# A nanobody on an anti-sigma factor antagonist: grease among charges

This target site mixes two kinds of chemistry. Leu57, Ile61, Leu87, Leu90, Phe91 and Leu93 offer greasy surface, while Arg58, Arg62, Lys64 and Arg86 bring positive charge and Glu18 and Asp20 bring negative charge. A binder has to cover the grease without leaving the charges badly matched.

The target is an anti-sigma factor antagonist from Amycolatopsis, possibly one domain of the full protein. Everything said here about structure and binding is the output of computer models; nothing has been measured.

Target sequence: MRVGHPAPGTAVVEVSGEVDLATAPRLAEVVEARMRSTVGLVIVDLRKTTFLGVAGLRVLIRSKLLAAGAGKDFYVDPGSAPTVRRLFALFPLDCVRPGAAEGLTEIPLPRPAEQP

The binder is a nanobody, numbered sequentially along the chain.

Starting design: QVQLVESGGGSVQAGGSLRLSCAASGTTVSDLIFGWFRQAPGKEREGVAALAYALGYTYYADSVKGRFTVSLDNAKNTVYLQMNSLKPEDTALYYCAALIDESYDRGTKVIKAYWGQGTQVTVSA

This is the structural model for those sequences.
């Protein structure tokens, strides 16, 4: 897992490989730390993810609810892996947005909540 | 083994109400991630509503928002779909499904979903 800040106020959590019972707790830790930060937008990028299980799905649902409670936007880029897309077909999650991680470029880091 | 049994289907006039039940055995429903699905003749199966009870999360398809409500009764180990203001286009075979475990199919990790046999809902004009 990698965390990037490719735009002001934006954190991207890049996930590669499998998100299952063994790895989902690490995803939760990384994402929840971003929910406590000053960013206003958190994206979970699953474009390199090869499997997303129920444990991972629970983390994403919890993350969506935490973001809402913190006044932050939260999106999931499901990528193109059939197993990942099949999971979201079985349990639709309204923060899943194809392409949410695409087109992000390097921009100055986000400033604190007030900007002169 | 997990089994899901739907009930509560039937015929109703447009504007009427029905409550579907999905009784589970072999597991505790509050631990499950649930989906209600429907399939009309000649159409693909579509998701209607979903429930992650332990997380306090529900989802509704746009076509049913405000008319359908999903709920759970722990004492009866049952998930419900309350369907109000029914329309002829709601006519379909309704299924419940649960996502329970990560499983393996021929060495490859897969999501296991348990499906009920379905219950028919018919809404006449």
């Amino acid at each position: 897992m990698r965390v990037g800040h490719p735009a002001p106020g934006t954190a991207v959590v890049e996930v590669s490989g499998e998100v299952d019972l063994a790895t989902a707790p690490r995803l939760a830790e990384v994402v929840e730390a971003r929910m406590r930060s000053t960013v206003g937008l958190v994206i979970v990028d699953l474009r390199k993810t090869t499997f997303l299980g129920v444990a991972g799905l629970r983390v994403l649902i919890r993350s969506k609810l935490l973001a809402a409670g913190a006044g932050k936007d939260f999106y999931v880029d499901p990528g193109s892996a059939p197993t990942v897309r099949r999971l979201f077909a079985l349990f639709p999650l309204d923060c899943v947005r194809p392409g949410a991680a695409e087109g992000l470029t390097e921009i100055p880091l986000p400033r604190p909540a007030e900007q002169p | 083994q997990v089994q899901l049994v739907e009930s509560g289907g039937g015929s109703v006039q447009a504007g009427g109400s029905l409550r579907l039940s999905c009784a589970a055995s072999g597991t505790t429903v509050s631990d499950l991630i649930f989906g209600w699905f429907r399939q009309a003749p000649g159409k693909e199966r579509e998701g209607v509503a979903a429930l992650a009870y332990a997380l306090g999360y529900t989802y509704y398809a746009d076509s049913v928002k405000g008319r359908f409500t999903v709920s759970l009764d722990n004492a009866k180990n049952t998930v419900y779909l309350q369907m109000n203001s029914l329309k002829p286009e709601d006519t379909a075979l309704y299924y419940c499904a649960a996502l329970i475990d990560e499983s393996y199919d021929r060495g490859t990790k897969v999501i296991k979903a348990y499906w009920g046999q379905g219950t028919q809902v018919t809404v006449s004009a």

In the starting model, CDR2 lies along the helix carrying Arg58 and Ile61, with binder Tyr57 reaching on to Phe91 and Leu93. CDR3 covers Phe51 and Gly53, and binder Lys109 forms salt bridges with target Glu18 and Asp20. Framework residues Phe37 and Trp115 rest against Leu90. This design is the first reference.

## CDR2 beside Arg58

The first step is L55E, a single substitution in CDR2. Predicted binding is stronger, and L55E is carried forward into the reference. The old leucine lies against target Arg58 and Ile61. The glutamate keeps both neighbors, adds contact with Arg62 and forms a salt bridge with Arg58. The likely reason is charge: an acid suits this basic stretch of helix better than a neutral side chain does.

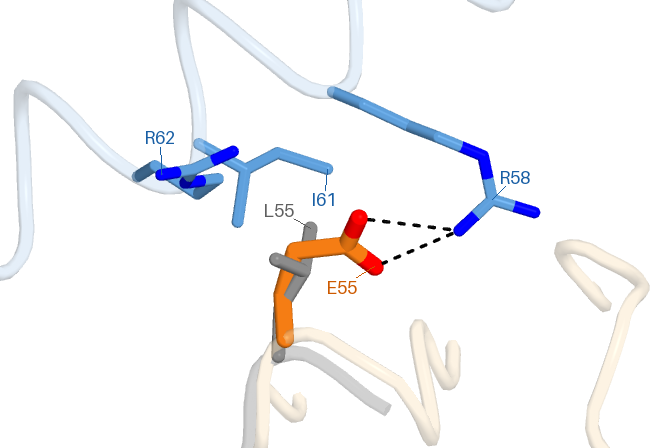
L55E with target residues Arg58, Ile61 and Arg62; the old side chain is gray, the new one orange and the target blue. Only one of the repeated predictions is pictured each time, with dashes for its possible hydrogen bonds; only those that persist from model to model count as bonds in the text.

## The CDR3 contact with Phe51 and the CDR1 edge

Next comes I111V, in CDR3. The prediction barely distinguishes it from the reference, which stays unchanged. Isoleucine and valine both contact target Phe51, Gly53 and Leu87. Since both are greasy and similar in size, the small trim probably costs little here.

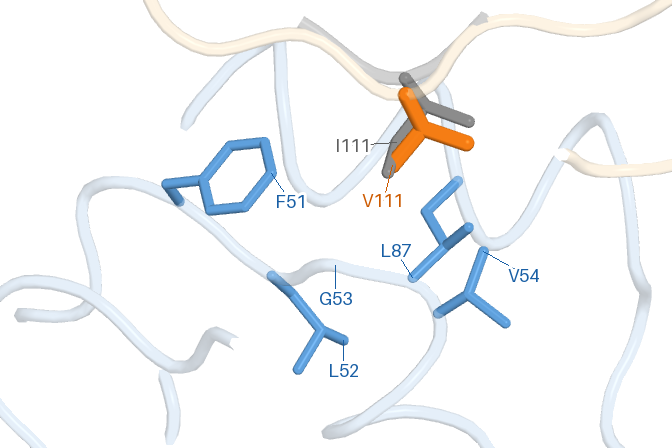
I111V with target residues Phe51, Leu52, Gly53, Val54 and Leu87.

The following step, L32Q in CDR1, also comes out level with the reference in the prediction, so it is not adopted. Leucine and glutamine alike make only marginal contact with target Arg58. A change from greasy to polar probably matters little where the side chain has so little to do.

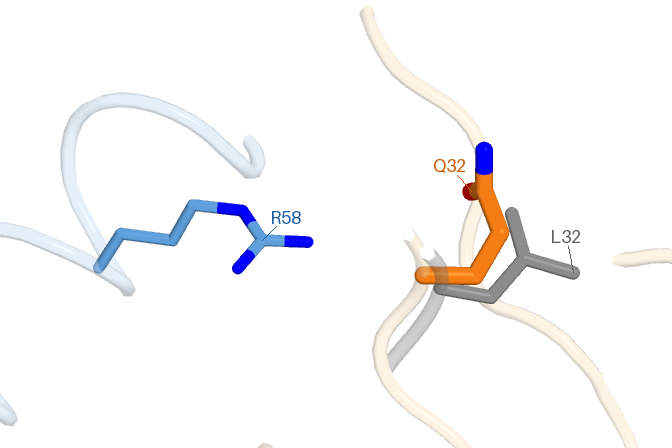
L32Q with target residue Arg58.

## Tyr57 and its neighbors

Four substitutions now arrive together: I33R in CDR1, and E55Y, Y57H and Y59R in CDR2. The predicted effect is strongly negative, and the reference is kept. In the reference, Ile33 touches Val54, Leu57, Arg58 and Phe91; Glu55 holds its salt bridge with Arg58; Tyr57 spans Ile61, Lys64, Leu65, Phe91 and Leu93; and Tyr59 meets Pro92. The model does not place the variant reliably, so its new contacts are unknown. Adding two arginines and removing an acid beside a basic surface may contribute, but the combination cannot show which substitution does the harm.

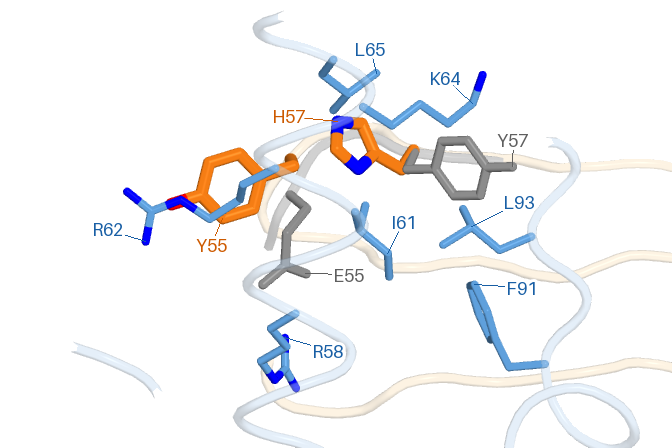
Y57H and E55Y, laid onto the earlier design's pose, with target residues Arg58, Ile61, Arg62, Lys64, Leu65, Phe91 and Leu93.

The next step changes Tyr57 alone, with Y57R. It scores far below the reference in predicted binding and is dropped. Arginine keeps contact with target Ile61 and Leu65 but loses Lys64, Phe91 and Leu93. Tyr59 picks up Ile61 and Leu93, without rescuing the prediction. A plausible reason is that arginine gives up the aromatic ring and adds positive charge to a region that already contains Lys64.

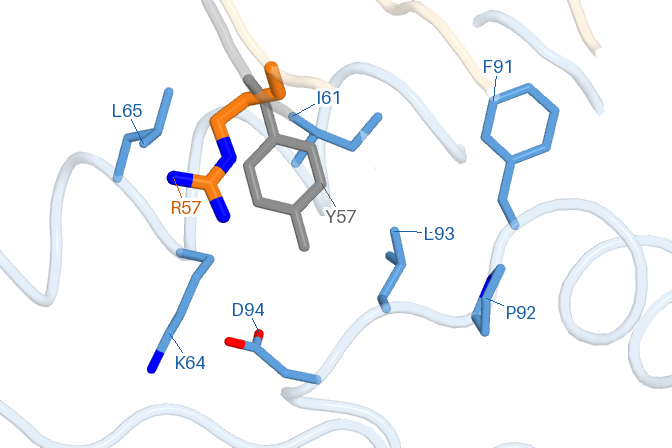
Y57R with target residues Ile61, Lys64, Leu65, Phe91, Pro92, Leu93 and Asp94.

Y104S, in CDR3, is a substitution away from this patch. Its predicted binding is essentially unchanged, and the reference stands. Neither tyrosine nor serine has a steady contact with the target, which fits the flat result.

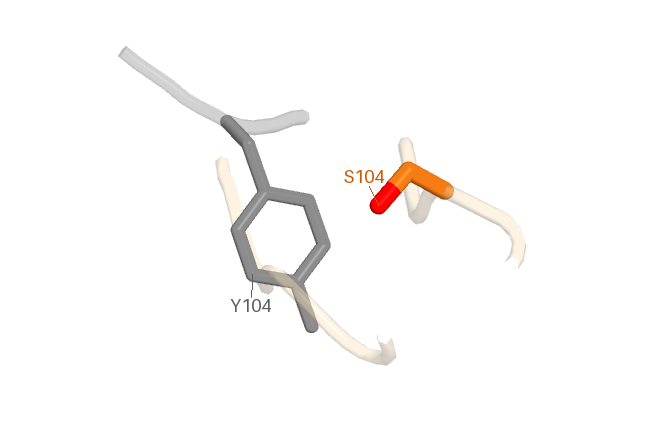
Y104S, with the old binder laid onto the new pose; no target residue is close enough to be drawn.

Back at position 57, Y57N puts a small polar side chain in place of tyrosine. It comes out behind the reference in the prediction and is not carried forward. Asparagine still touches Ile61 and gains a hydrogen bond to Lys64, but contact with Leu65, Phe91 and Leu93 disappears. The new polar bond apparently does not repay the lost greasy and aromatic contact.

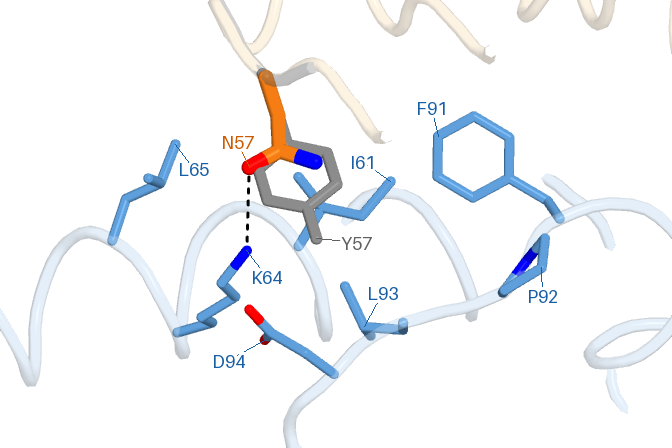
Y57N with target residues Ile61, Lys64, Leu65, Phe91, Pro92, Leu93 and Asp94.

Y57Q tries a longer amide at the same place. Predicted binding is again weaker, leaving the reference as it was. Only Ile61 remains in contact with residue 57. Nearby, Ala52 loses Phe91 and Glu55 loses its contact with Arg58, while Tyr59 gains Leu93. Glutamine's extra length does not restore what the ring covers, probably because it is polar and not aromatic.

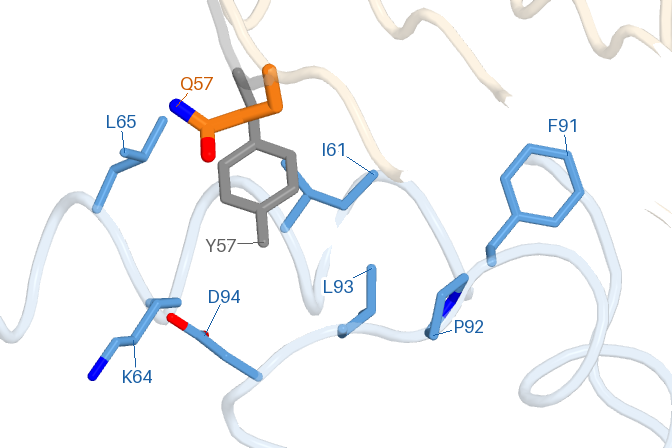
Y57Q with target residues Ile61, Lys64, Leu65, Phe91, Pro92, Leu93 and Asp94.

Y57I asks whether grease without a ring is enough. The predicted effect is negative, and this substitution too is set aside. Isoleucine retains Ile61 and Leu65 but not Lys64, Phe91 or Leu93, though Tyr59 now reaches Leu93 and Asp94. Being hydrophobic therefore seems insufficient; the broad aromatic side chain appears to be what spans this patch.

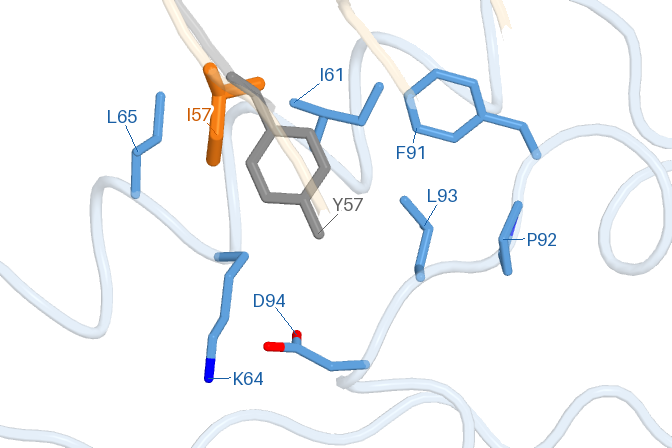
Y57I with target residues Ile61, Lys64, Leu65, Phe91, Pro92, Leu93 and Asp94.

## CDR3 and CDR1 around Phe51 and Val54

V110M, in CDR3, leaves predicted binding about where it was, and the reference does not change. Both side chains only graze target Phe51. Elsewhere, Asp101 loses a hydrogen bond to the backbone of Ala55, while Tyr59 gains Asp94 and Ala113 gains Leu90. These small shifts may offset one another.

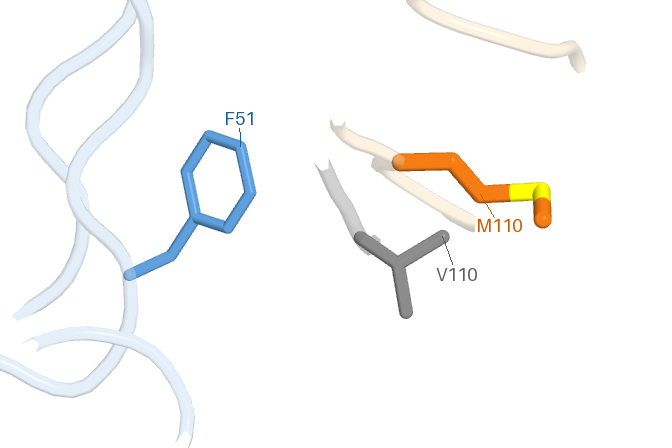
V110M with target residue Phe51.

Another combined step brings L32Q and I33P in CDR1 together with T108R and I111V in CDR3. It scores above the reference in predicted binding, and all four substitutions are carried forward. Gln32 still makes only slight contact with Arg58. Pro33 keeps Val54 and Phe91 but gives up Leu57 and Arg58. Residue 108 has no steady target contact before or after. Val111 keeps Phe51, Gly53 and Leu87, and its backbone now hydrogen-bonds to Arg86. That bond may help, but L32Q and I111V each made no real difference alone, and I33P and T108R have not been tried singly. The gain belongs to the set, not to any one member.

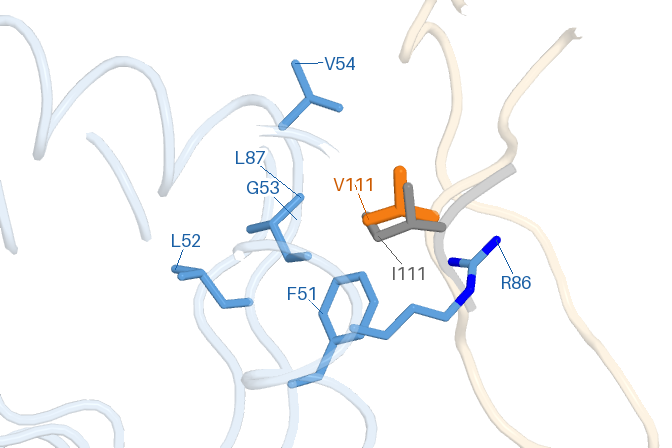
I111V, from the combined step, with target residues Phe51, Leu52, Gly53, Val54, Arg86 and Leu87.

R106S, also in CDR3, is the next substitution. It comes out ahead in the prediction and joins the reference. Neither arginine nor serine has a steady contact with the target, so the contacts do not explain the improvement.

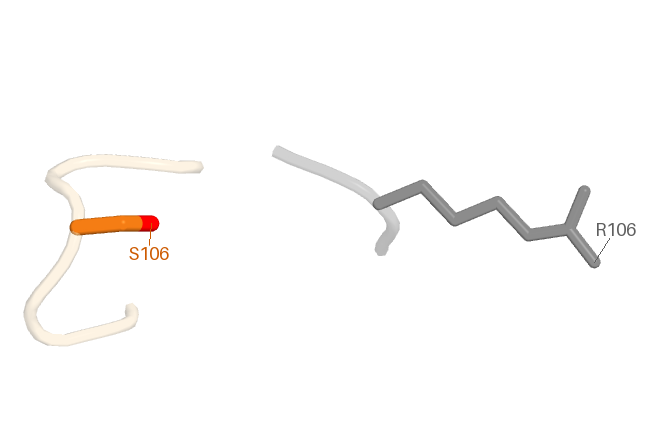
R106S, with the old binder laid onto the new pose; no target residue is close enough to be drawn.

## Near Arg86, Leu90 and Phe91

A113K places a lysine at the end of CDR3. Predicted binding falls far below the reference, which is retained. Alanine sits lightly beside Arg86 and Leu90. Lysine makes fuller contact with Leu90 but brings its positive charge close to that of Arg86. Val111 also loses its backbone hydrogen bond to Arg86, and Leu99 loses Phe91. Repulsion between like charges is the simplest explanation.

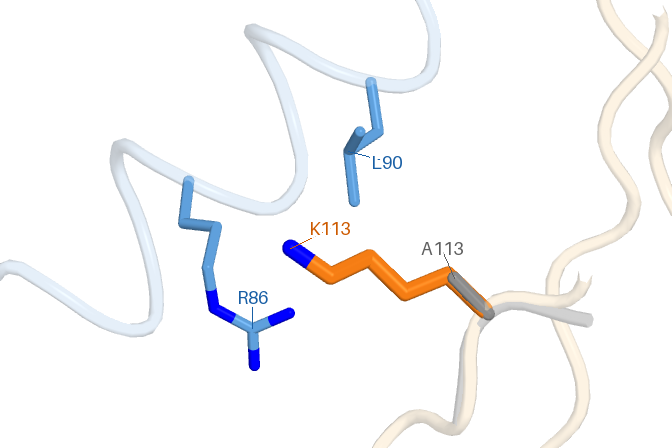
A113K with target residues Arg86 and Leu90.

L51M, in CDR2, looks conservative on paper. Even so, its predicted binding is weaker, and the leucine stays. Both side chains make only slight contact with Phe91, so the listed contacts give no reason for the loss.

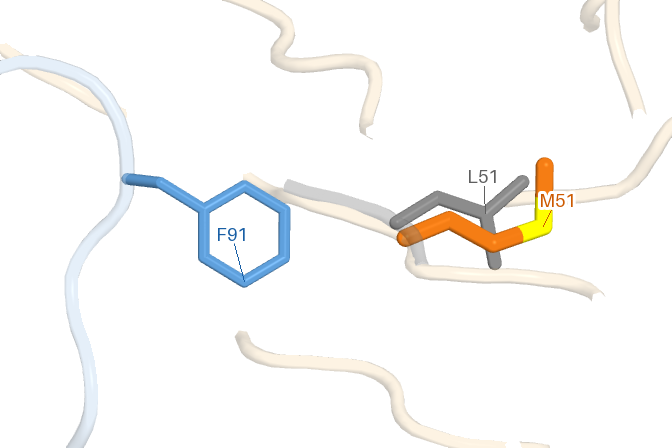
L51M with target residue Phe91.

Four substitutions then come at once: Q32L and P33L in CDR1, E55V in CDR2 and V110R in CDR3. The set ranks below the reference in predicted binding and is rejected. Leu33 regains Leu57 while holding Val54 and Phe91, and residues 32 and 110 still make only marginal contact. The clearest loss is at position 55, where glutamate's salt bridges with Arg58 and Arg62 vanish and valine touches only Ile61. Losing that acid may well contribute, as the first step suggests, but this set does not isolate it.

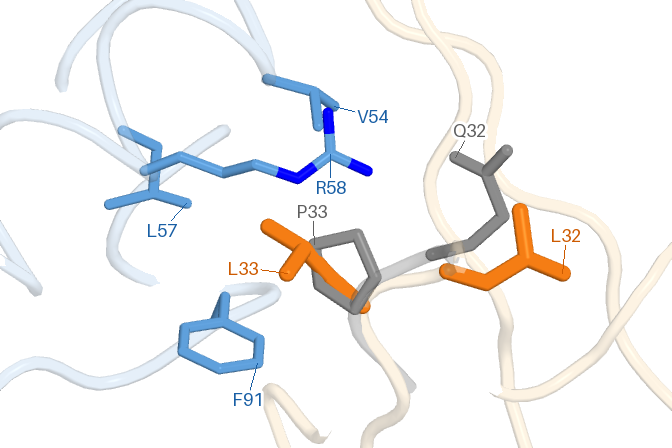
P33L and Q32L, from the combined step, with target residues Val54, Leu57, Arg58 and Phe91.

## CDR3 against the acids and the Gly53 loop

K109R swaps one basic side chain for another in CDR3. The prediction shows no meaningful difference, and lysine remains in the reference. Both residues form salt bridges with target Glu18 and Asp20 and lie against Asp20 and Phe51. Keeping the positive charge probably keeps the interaction.

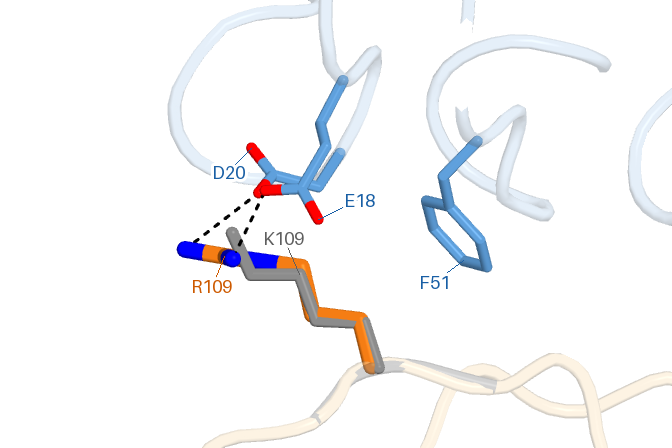
K109R with target residues Glu18, Asp20 and Phe51.

D101I, in CDR3, replaces an acid with a greasy side chain. It scores far below the reference in predicted binding, so Asp101 is kept. The aspartate side chain hydrogen-bonds to the backbone of Val54 and Ala55 and touches Gly53 and Val54. Isoleucine retains only Val54, and Lys109 loses its packing against Asp20. Isoleucine's side chain cannot form hydrogen bonds, which probably accounts for much of the loss.

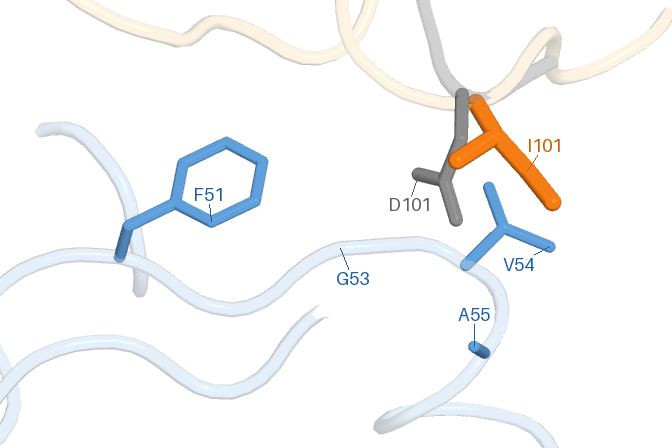
D101I with target residues Phe51, Gly53, Val54 and Ala55.

## The best design overall

The best design is the reference reached with R106S. It carries L55E, L32Q, I33P, T108R, I111V and R106S, and its predicted binding is far stronger than that of the starting design.

Final design: QVQLVESGGGSVQAGGSLRLSCAASGTTVSDQPFGWFRQAPGKEREGVAALAYAEGYTYYADSVKGRFTVSLDNAKNTVYLQMNSLKPEDTALYYCAALIDESYDSGRKVVKAYWGQGTQVTVSA

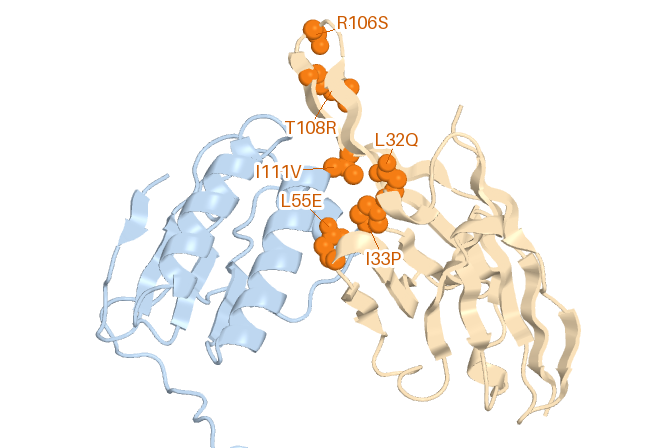
The whole final complex, with the target pale blue, the binder pale orange and the side chains that differ from the start shown as orange spheres.

## What this target wants from a binder

The predictions favor a tyrosine at binder position 57, where it spans Ile61, Lys64, Phe91 and Leu93. Arginine, asparagine, glutamine and isoleucine all do worse there, so neither polarity nor grease alone replaces the aromatic ring.

At position 55 they favor an acid facing Arg58 and Arg62. At position 101 they favor aspartate, whose side chain bonds to the backbone of Val54 and Ala55. Position 109 needs a positive charge facing Glu18 and Asp20, and lysine or arginine serves about equally. Position 111 accepts isoleucine or valine against Phe51 and Leu87.

The main thing to avoid is added positive charge near the target's basic residues, as with lysine at 113 beside Arg86 or arginine at 57 near Lys64. Leucine is preferred over methionine at 51, for reasons the contacts do not show.

Some lessons stay open. Proline at 33 and arginine at 108 are supported only as part of a set, and serine at 106 helps the prediction without a visible cause at the interface.